Q: The target is a DUF4426 domain-containing protein from Thiolapillus: MQTLKLVFLSLATLLLTSSLAQAENSTRTDGYTIHHNAFLSTELAPDMASRYNIRRSPNRAVINISIIRNVPGTTGKPVTAKVKVVSHNLRGQVRNIPVREIKEQNAVYYIGEFLVENQESVTFTIEAIPSGENKPLQASLKQQFFTR

The starting nanobody, numbered sequentially along its chain, is: EVQLVESGGGVVQPGRSLRLSCAASGFTFSSYSMHWVRQAPGKGLEWIGNIGTGGSTNYNPSLKSLVTISRDDSTNTLYLQMNSLRAEDTAIYYCARENPLFPGGPGPLGRLDSWGKGTLVTVSS

Predicted structure:
């Protein structure tokens, strides 16, 4: 089968390799997939930043979180959730990052904005309780930011 | 209200070419990167490639010699040209819109926030 030769893009090997989740941008857990990305606000086009009321500046960053309920044979269903994001810096300080919900017709995003220093490495811990669930889902990511 | 409607699928003989279209509505098409993804029977989703707002393309390396993605912003239409079709290219082909709050880079299908219902391509003699 030709599916193994698609590992280079990771998207084409969604069978078992998606469950191995070596993609830095998602976490599969308990029948859900949490998509997460942290990036500098200047990576958004100005019109997209304005549409979502995100201020672009060199030392301002964004974390975006989406929670997808896995439905076999489909791309899954976006769900609303109670989302908590906590960051840890190299000094071990713990900070809560407030998030806001943005509903699109076919998507639900949770957006947090925060300040970063050049070369700063930040570890994020994400807890999400999907609507209708009692147990928190867990995800984590680490991102280094370069503001210059 | 975002809608993506694929068309152009059908039964085609091996070795032939096929062009798929995706009609977009309900959003400013020219402001979004767009993707093609396929799913063969009994298999997972396979990313084919994308095209950015400036027209630059990226392809799955295993498919790049076989496919070309283009867009026409004046008609809000995304295209997939497939050449030298093989039985293994039998699949449902989806177009999808890139998540505007998840800019570029490698990533899982979670970068795609809106999908069409797909069009079936069957390569069969």
């Amino acid at each position: 089968m030709q599916t193994l030769k698609l590992v280079f893009l990771s998207l084409a090997t969604l069978l078992l390799t998606s469950s191995l989740a070596q993609a830095e941008n998602s976490t599969r857990t308990d029948g859900y997939t949490i998509h997460h990305n942290a990036f500098l606000s200047t990576e958004l086009a100005p019109d997209m930043a304005s549409r979502y009321n995100i201020r672009r500046s060199p030392n301002r960053a964004v974390i975006n979180i989406s929670i997808i309920r896995n439905v076999p044979g489909t791309t899954g269903k976006p769900v609303t959730a109670k989302v908590k994001v906590v960051s840890h810096n190299l000094r071990g300080q713990v900070r809560n990052i407030p998030v806001r919900e943005i509903k699109e017709q076919n998507a639900v995003y949770y957006i947090g904005e925060f300040l970063v220093e050049n070369q700063e490495s930040v570890t994020f811990t994400i807890e999400a309780i999907p609507s209708g669930e009692n147990k928190p889902l867990q995800a984590s990511l680490k991102q280094q930011f370069f503001t210059r | 209200e975002v809608q993506l409607v694929e068309s152009g699928g059908g039964v085609v003989q091996p070795g032939r070419s096929l062009r798929l279209s995706c009609a977009a509505s309900g959003f400013t098409f020219s402001s979004y990167s767009m993707h093609w993804v396929r799913q063969a029977p009994g298999k997972g989703l396979e990313w084919i490639g994308n095209i950015g707002t400036g027209g630059s393309t990226n392809y799955n390396p295993s498919l790049k010699s076989l496919v070309t993605i283009s867009r026409d912003d004046s008609t809000n239409t995304l295209y997939l040209q497939m050449n030298s079709l093989r039985a293994e290219d039998t699949a449902i082909y989806y177009c999808a819109r890139e998540n505007p709050l998840f800019p570029g880079g490698p990533g899982p299908l979670g970068r795609l926030d809106s999908w069409g219902k797909g069009t079936l391509v069957t390569v069969s003699s």

A: Every structure described here, and every gain, loss or tie, is a computational estimate rather than a measurement.

Q: The first trial is G107H, in the binder's CDR3. What does it do?

A: G107 has no steady contact with the target, yet the mutation is expected to hurt, and no reliable binding pose emerges. The loop may need glycine's flexibility or small size. The starting design remains the template, the best design so far.

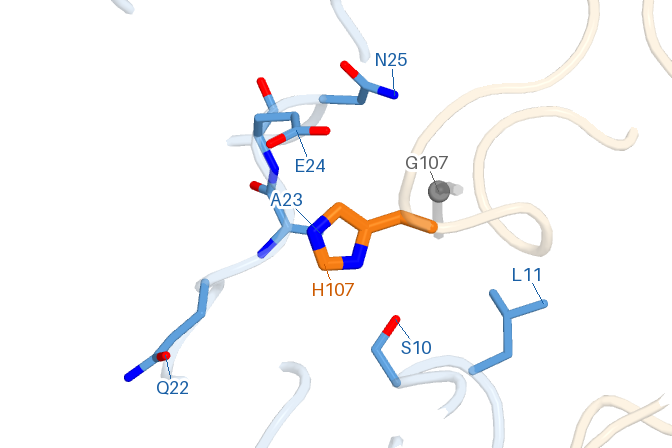
G107H overlaid on the template's pose near target E24 and N25, with the old residue gray, the new one orange and the target's residues blue. Here and below, any dashes link polar atoms that lie close in one sampled model; the text counts only contacts that most of the models share.

Q: What about Y32D in CDR1, with L109V and G110L in CDR3?

A: Y32 rests against target M48 and hydrogen-bonds to R51, G110 grazes target H35, and L109 has no steady partner. Predicted affinity is lower, and the pose is uncertain. Aspartate probably cannot replace tyrosine's reach and broad ring, though any of the mutations could be responsible.

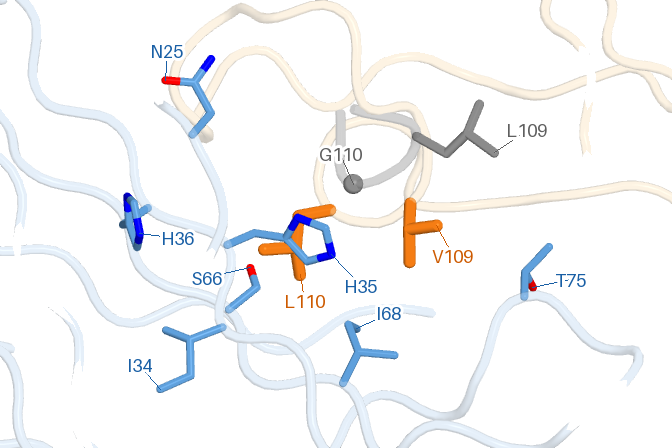
G110L and L109V overlaid on the template's pose near target H35 and I68.

Q: How do N99L, L101Y and P108T fare, all in CDR3?

A: N99 touches and hydrogen-bonds to target Y109. L101 nestles among target L44, Y52, N64, Y109 and I111, its backbone hydrogen-bonding to N64, while P108 lies against target N25 and H35. The variant is inferior by the score and cannot be placed confidently. A lost hydrogen bond or crowding around position 101 could explain that.

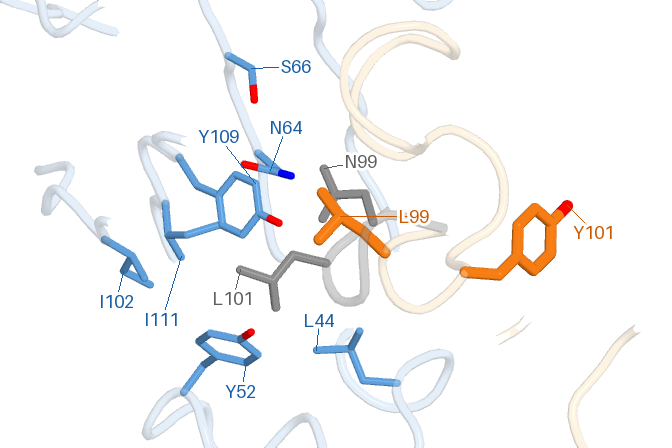
L101Y and N99L overlaid on the template's pose near target Y52, N64 and Y109.

Q: And Y32F, N99Y, G107Y and L109N together?

A: Y32 and N99 hydrogen-bond to target R51 and Y109 respectively; the other two lack steady contacts. This set is expected to hurt, and its pose is unresolved. Phenylalanine lacks the hydroxyl for the R51 bond, and the added tyrosines may be too bulky, but these effects cannot be separated.

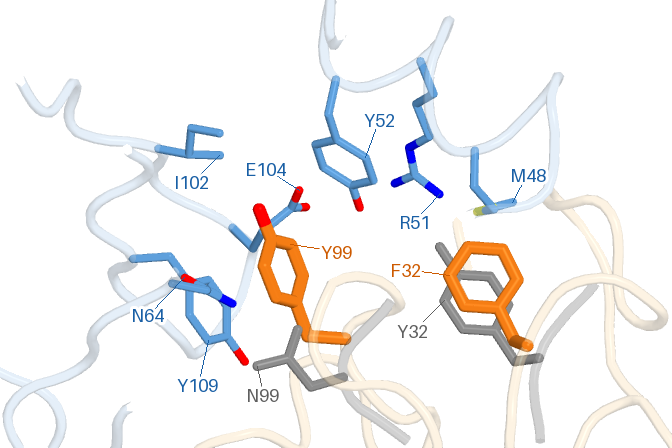
N99Y and Y32F with target M48, R51 and Y109.

Q: What happens with N99D alone?

A: This changes the asparagine bonded to target Y109. Predicted affinity is lower, with no dependable pose. Aspartate is nearly the same size, so the likely problem is its negative charge or the loss of the amide's hydrogen-bond donor.

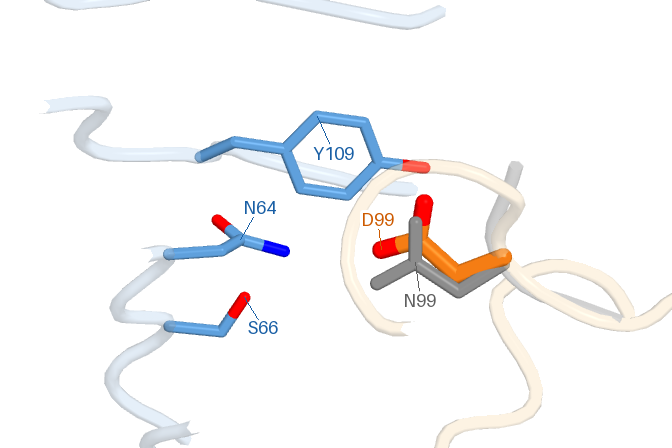
N99D overlaid on the template's pose near target N64, S66 and Y109.

Q: What do F102S, G107V and D113T do to CDR3?

A: F102 lies against target H36 and N37, D113 hydrogen-bonds to target Y109, and G107 has no regular partner. The combination is inferior by the score, and its placement is unclear. Giving up both an aromatic surface and a carboxylate plausibly costs contact with the target's strands.

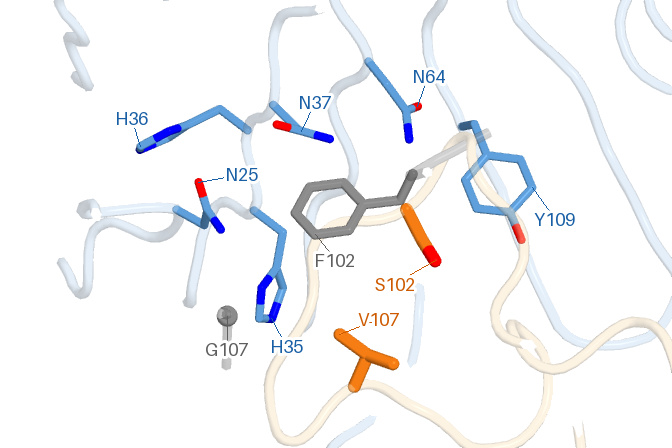
F102S and G107V with target N25, H36 and N37.

Q: How about S31I in CDR1, with L101I and P106A in CDR3?

A: S31 brushes target D47 and M48, L101 fills the largely hydrophobic pocket by target Y52 and I111, and P106 makes no lasting contact. Together the mutations are expected to hurt, leaving no convincing pose. Isoleucine branches closer to the backbone and may fit that pocket poorly, though it is not tested alone.

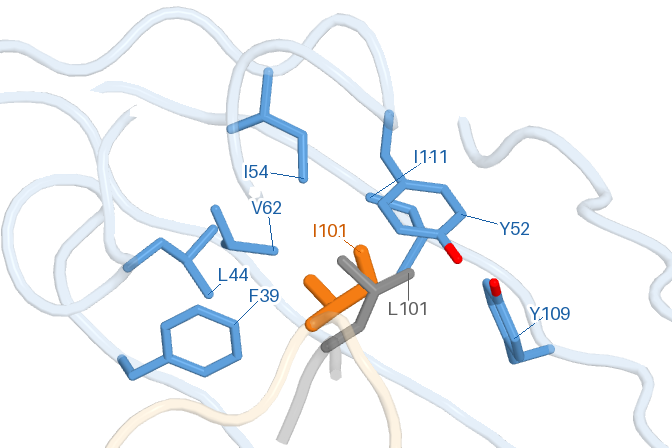
L101I with target L44, Y52, Y109 and I111.

Q: What does G107L do by itself?

A: The glycine has no steady contact to lose, but predicted affinity is lower and the pose is doubtful. Since histidine also loses here, a need for room or backbone freedom seems likelier than any preference about polarity.

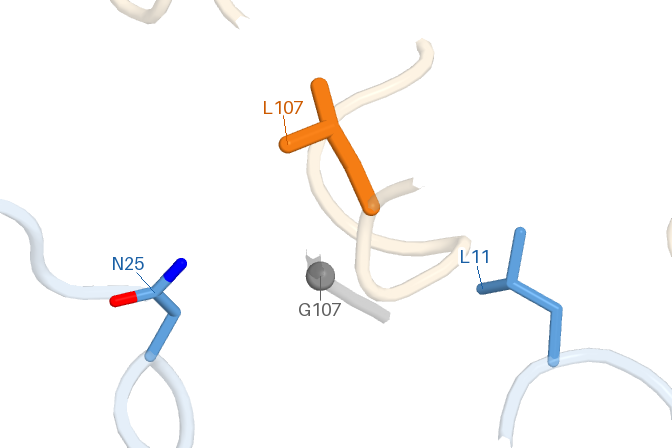
G107L overlaid on the template's pose near target L11 and N25.

Q: What about S31D, G54D and N99S, one in each CDR?

A: S31 lightly touches target D47 and M48, G54 has no steady partner, and N99 bonds to target Y109. The result is inferior by the score. Without a trustworthy pose, the contacts do not reveal which mutation matters.

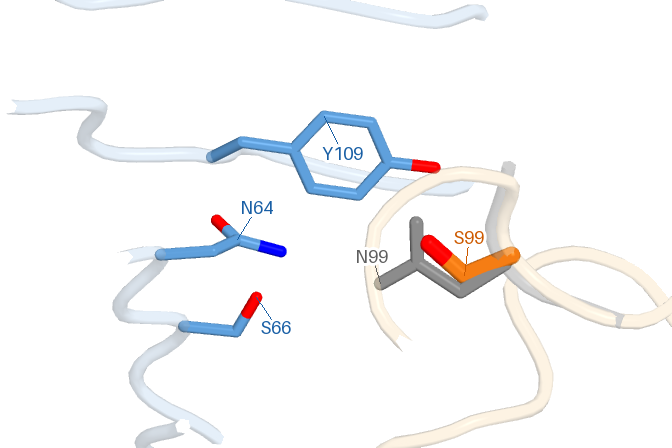
N99S overlaid on the template's pose near target N64, S66 and Y109.

Q: And Y32G with P100Q and D113S?

A: Y32 and CDR3's P100 cover a helical patch of the target comprising M48, R51 and Y52, while D113 bonds to target Y109. Predicted affinity is lower, and no clear pose forms. Removing both rings may strip the packing from that patch, and losing proline may also loosen the loop.

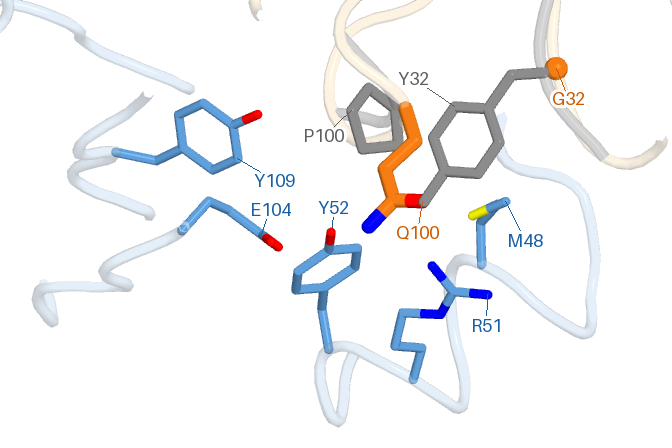
P100Q and Y32G overlaid on the template's pose near target M48, R51 and Y52.

Q: What is the effect of L101W alone?

A: The leucine occupies the pocket lined by target L44, Y52, N64, Y109 and I111. Tryptophan is expected to hurt, and the binder's position becomes uncertain. Alongside the losing combinations containing tyrosine or isoleucine, this suggests that leucine's shape matters as well as its hydrophobicity.

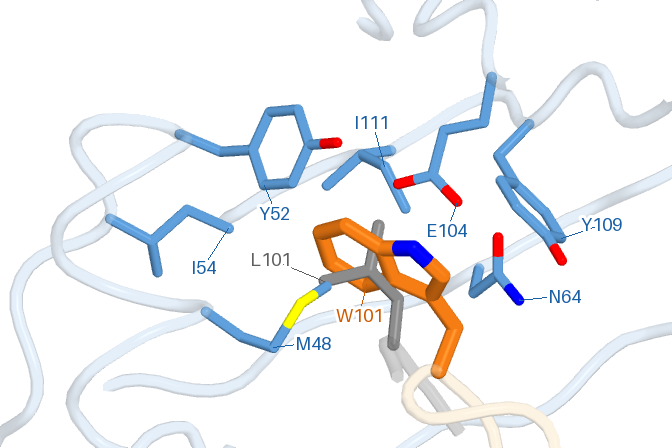
L101W with target Y52, N64, Y109 and I111.

Q: And N99L on its own?

A: N99 both touches and hydrogen-bonds to target Y109. Leucine is inferior by the score, with no reliable pose. Its side chain is similar in size but cannot hydrogen-bond, so, taken with N99D, the position seems to favor an uncharged polar group.

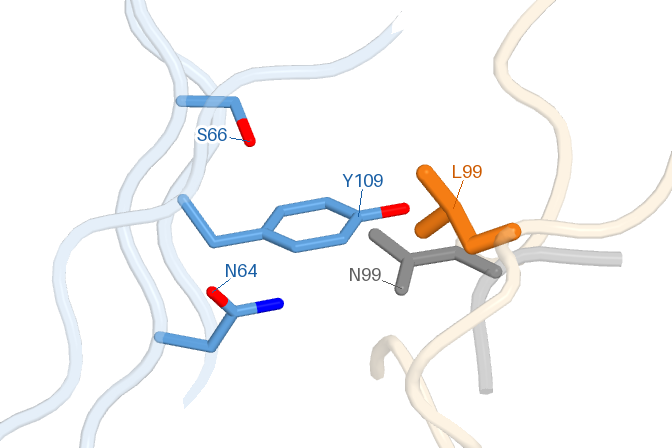
N99L with target N64, S66 and Y109.

Q: What comes of E98Q, N99S and P108D in CDR3?

A: E98 has no steady target contact, N99 bonds to target Y109, and P108 rests on target N25 and H35. Predicted affinity is higher, and all three mutations enter the template.

S99 keeps the Y109 hydrogen bond, Q98 still has no partner, and D108 only grazes N25 and H35. The pose shifts: binder F102 gains target Y109, framework Q39 meets target G73, and binder L101 loses target L44. Serine may preserve the bond while making room for F102. However, N99S also appears in an earlier losing combination, so no single mutation earns the credit.

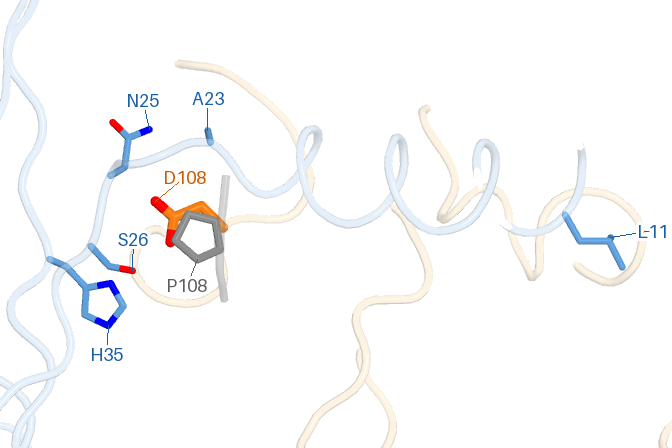
P108D with target N25 and H35.

Q: On this template, what about S31D in CDR1 with G104L, G105L and S114D in CDR3?

A: S31 just brushes target M48, and the others have no steady contacts. This variant is far superior by the score and becomes the template.

D114 hydrogen-bonds to target N106. D31 settles against target M48, despite the nearby like charge of target D47. L105 skims target N25, and L104 has no steady partner. The pose moves again, bringing binder L101 back to target L44, F102 onto target S66 and R111 onto target H35, while framework Q39 and L45 release target G73 and T75. The gain may come from the new bond and a better-seated CDR3, but each mutation's share is unknown.

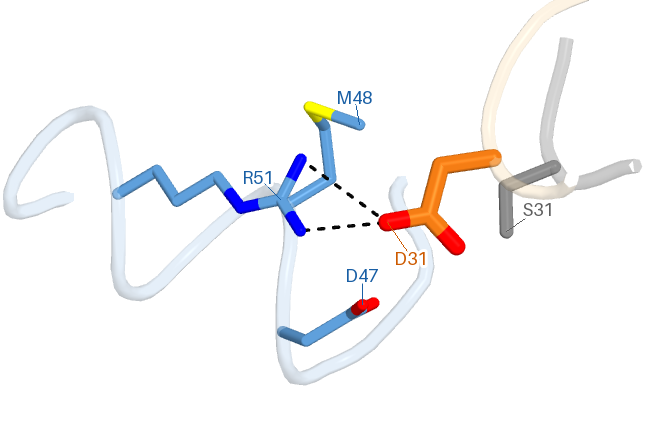
S31D with target D47, M48 and R51.

Q: How do S99D, P103I and L104D compare?

A: Within CDR3, S99 bonds to target Y109, P103 lies against target F39, and L104 has no consistent contact. Predicted affinity is much lower, with no credible pose, so the template stays. Aspartate at 99 already loses on its own in the starting design, making it a suspect. Removing proline's rigidity or putting a charge near F39 could add to the cost.

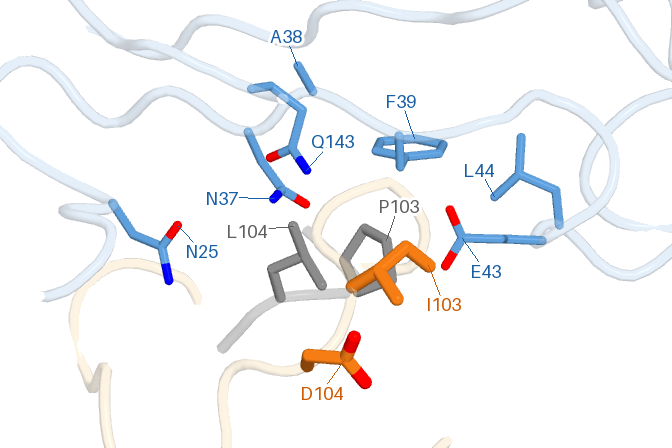
P103I and L104D with target N37 and F39.

Q: What does P106A do alone?

A: P106, in CDR3, has no steady hold on the target. The mutation is expected to help and joins the template. Alanine sits against target E24, perhaps because removing the proline ring lets the backbone adjust. Its earlier appearance in a losing set may reflect the accompanying mutations or the different template.

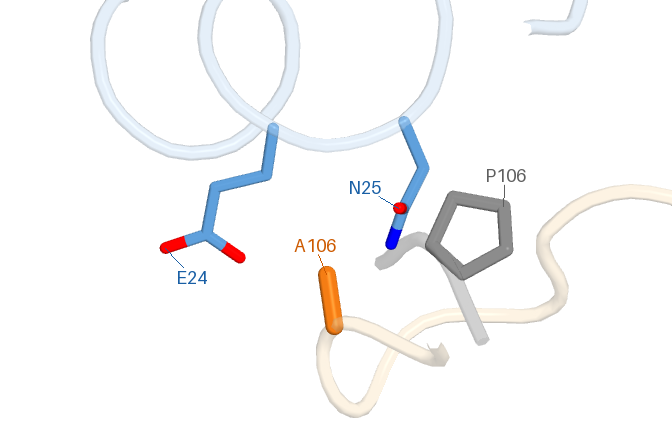
P106A near target E24 and N25, with the previous binder overlaid on the new pose.

Q: And R111Y, also in CDR3?

A: R111 lies along target H35 and I68 and hydrogen-bonds to the backbone of target T75. Tyrosine is far inferior by the score and is not kept. It makes no steady target contact, and binder D113 also loses its packing against target A107. Arginine's long, flexible chain and hydrogen-bonding tip probably span this site in a way a rigid ring cannot.

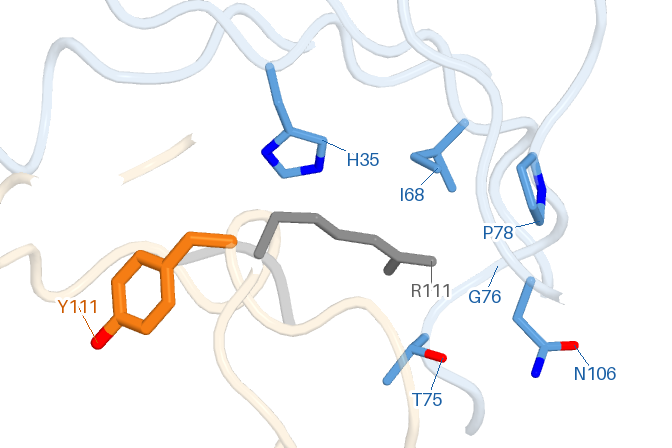
R111Y with target H35, I68 and T75.

Q: What about G54D alone, in CDR2?

A: G54 has no steady target contact. Predicted affinity is about the same, and the template keeps its glycine. Aspartate finds no partner either, presumably because the position lies outside the interface.

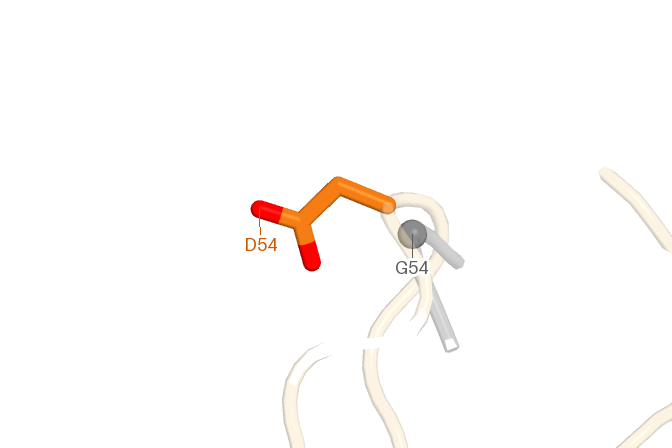
G54D, with no target residue near enough to be drawn.

Q: Which design is best overall?

A: It carries S31D, E98Q, N99S, G104L, G105L, P106A, P108D and S114D. Its predicted affinity is far higher than the starting design's, and its interface is modelled with confidence.

Its sequence is: EVQLVESGGGVVQPGRSLRLSCAASGFTFSDYSMHWVRQAPGKGLEWIGNIGTGGSTNYNPSLKSLVTISRDDSTNTLYLQMNSLRAEDTAIYYCARQSPLFPLLAGDLGRLDDWGKGTLVTVSS

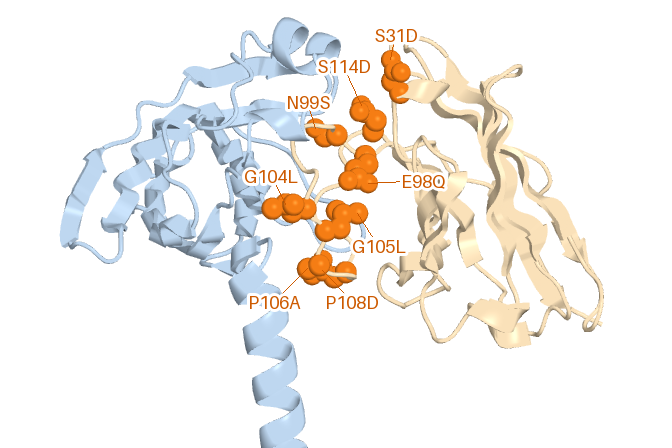
The final complex, with the target pale blue, the binder pale orange and side chains that differ from the start as orange spheres.

Q: What does this target want from a binder?

A: The predictions favor an interface carried mainly by CDR3. Single mutations give the clearest support for leucine at 101, in the pocket around target Y52, Y109 and I111, and arginine at 111, reaching across target H35 and I68 to the T75 backbone. They also favor a small, uncharged hydrogen-bonding residue at 99, facing target Y109, and alanine over proline at 106, beside target E24.

Other preferences rest on modelled contacts and combined mutations. Aromatic F102 covers the target's strands, P103 and L104 lie against target N37 and F39 in the final model, and D113 and D114 hydrogen-bond to target Y109 and N106. Binder D31, Y32 and P100 cover target M48, with the tyrosine also bonding to target R51.

The predictions argue against aspartate or leucine at 99, tryptophan at 101 and tyrosine at 111. They also disfavor bulky replacements for G107, at least in the starting loop, so a residue without steady target contacts is not necessarily free to change.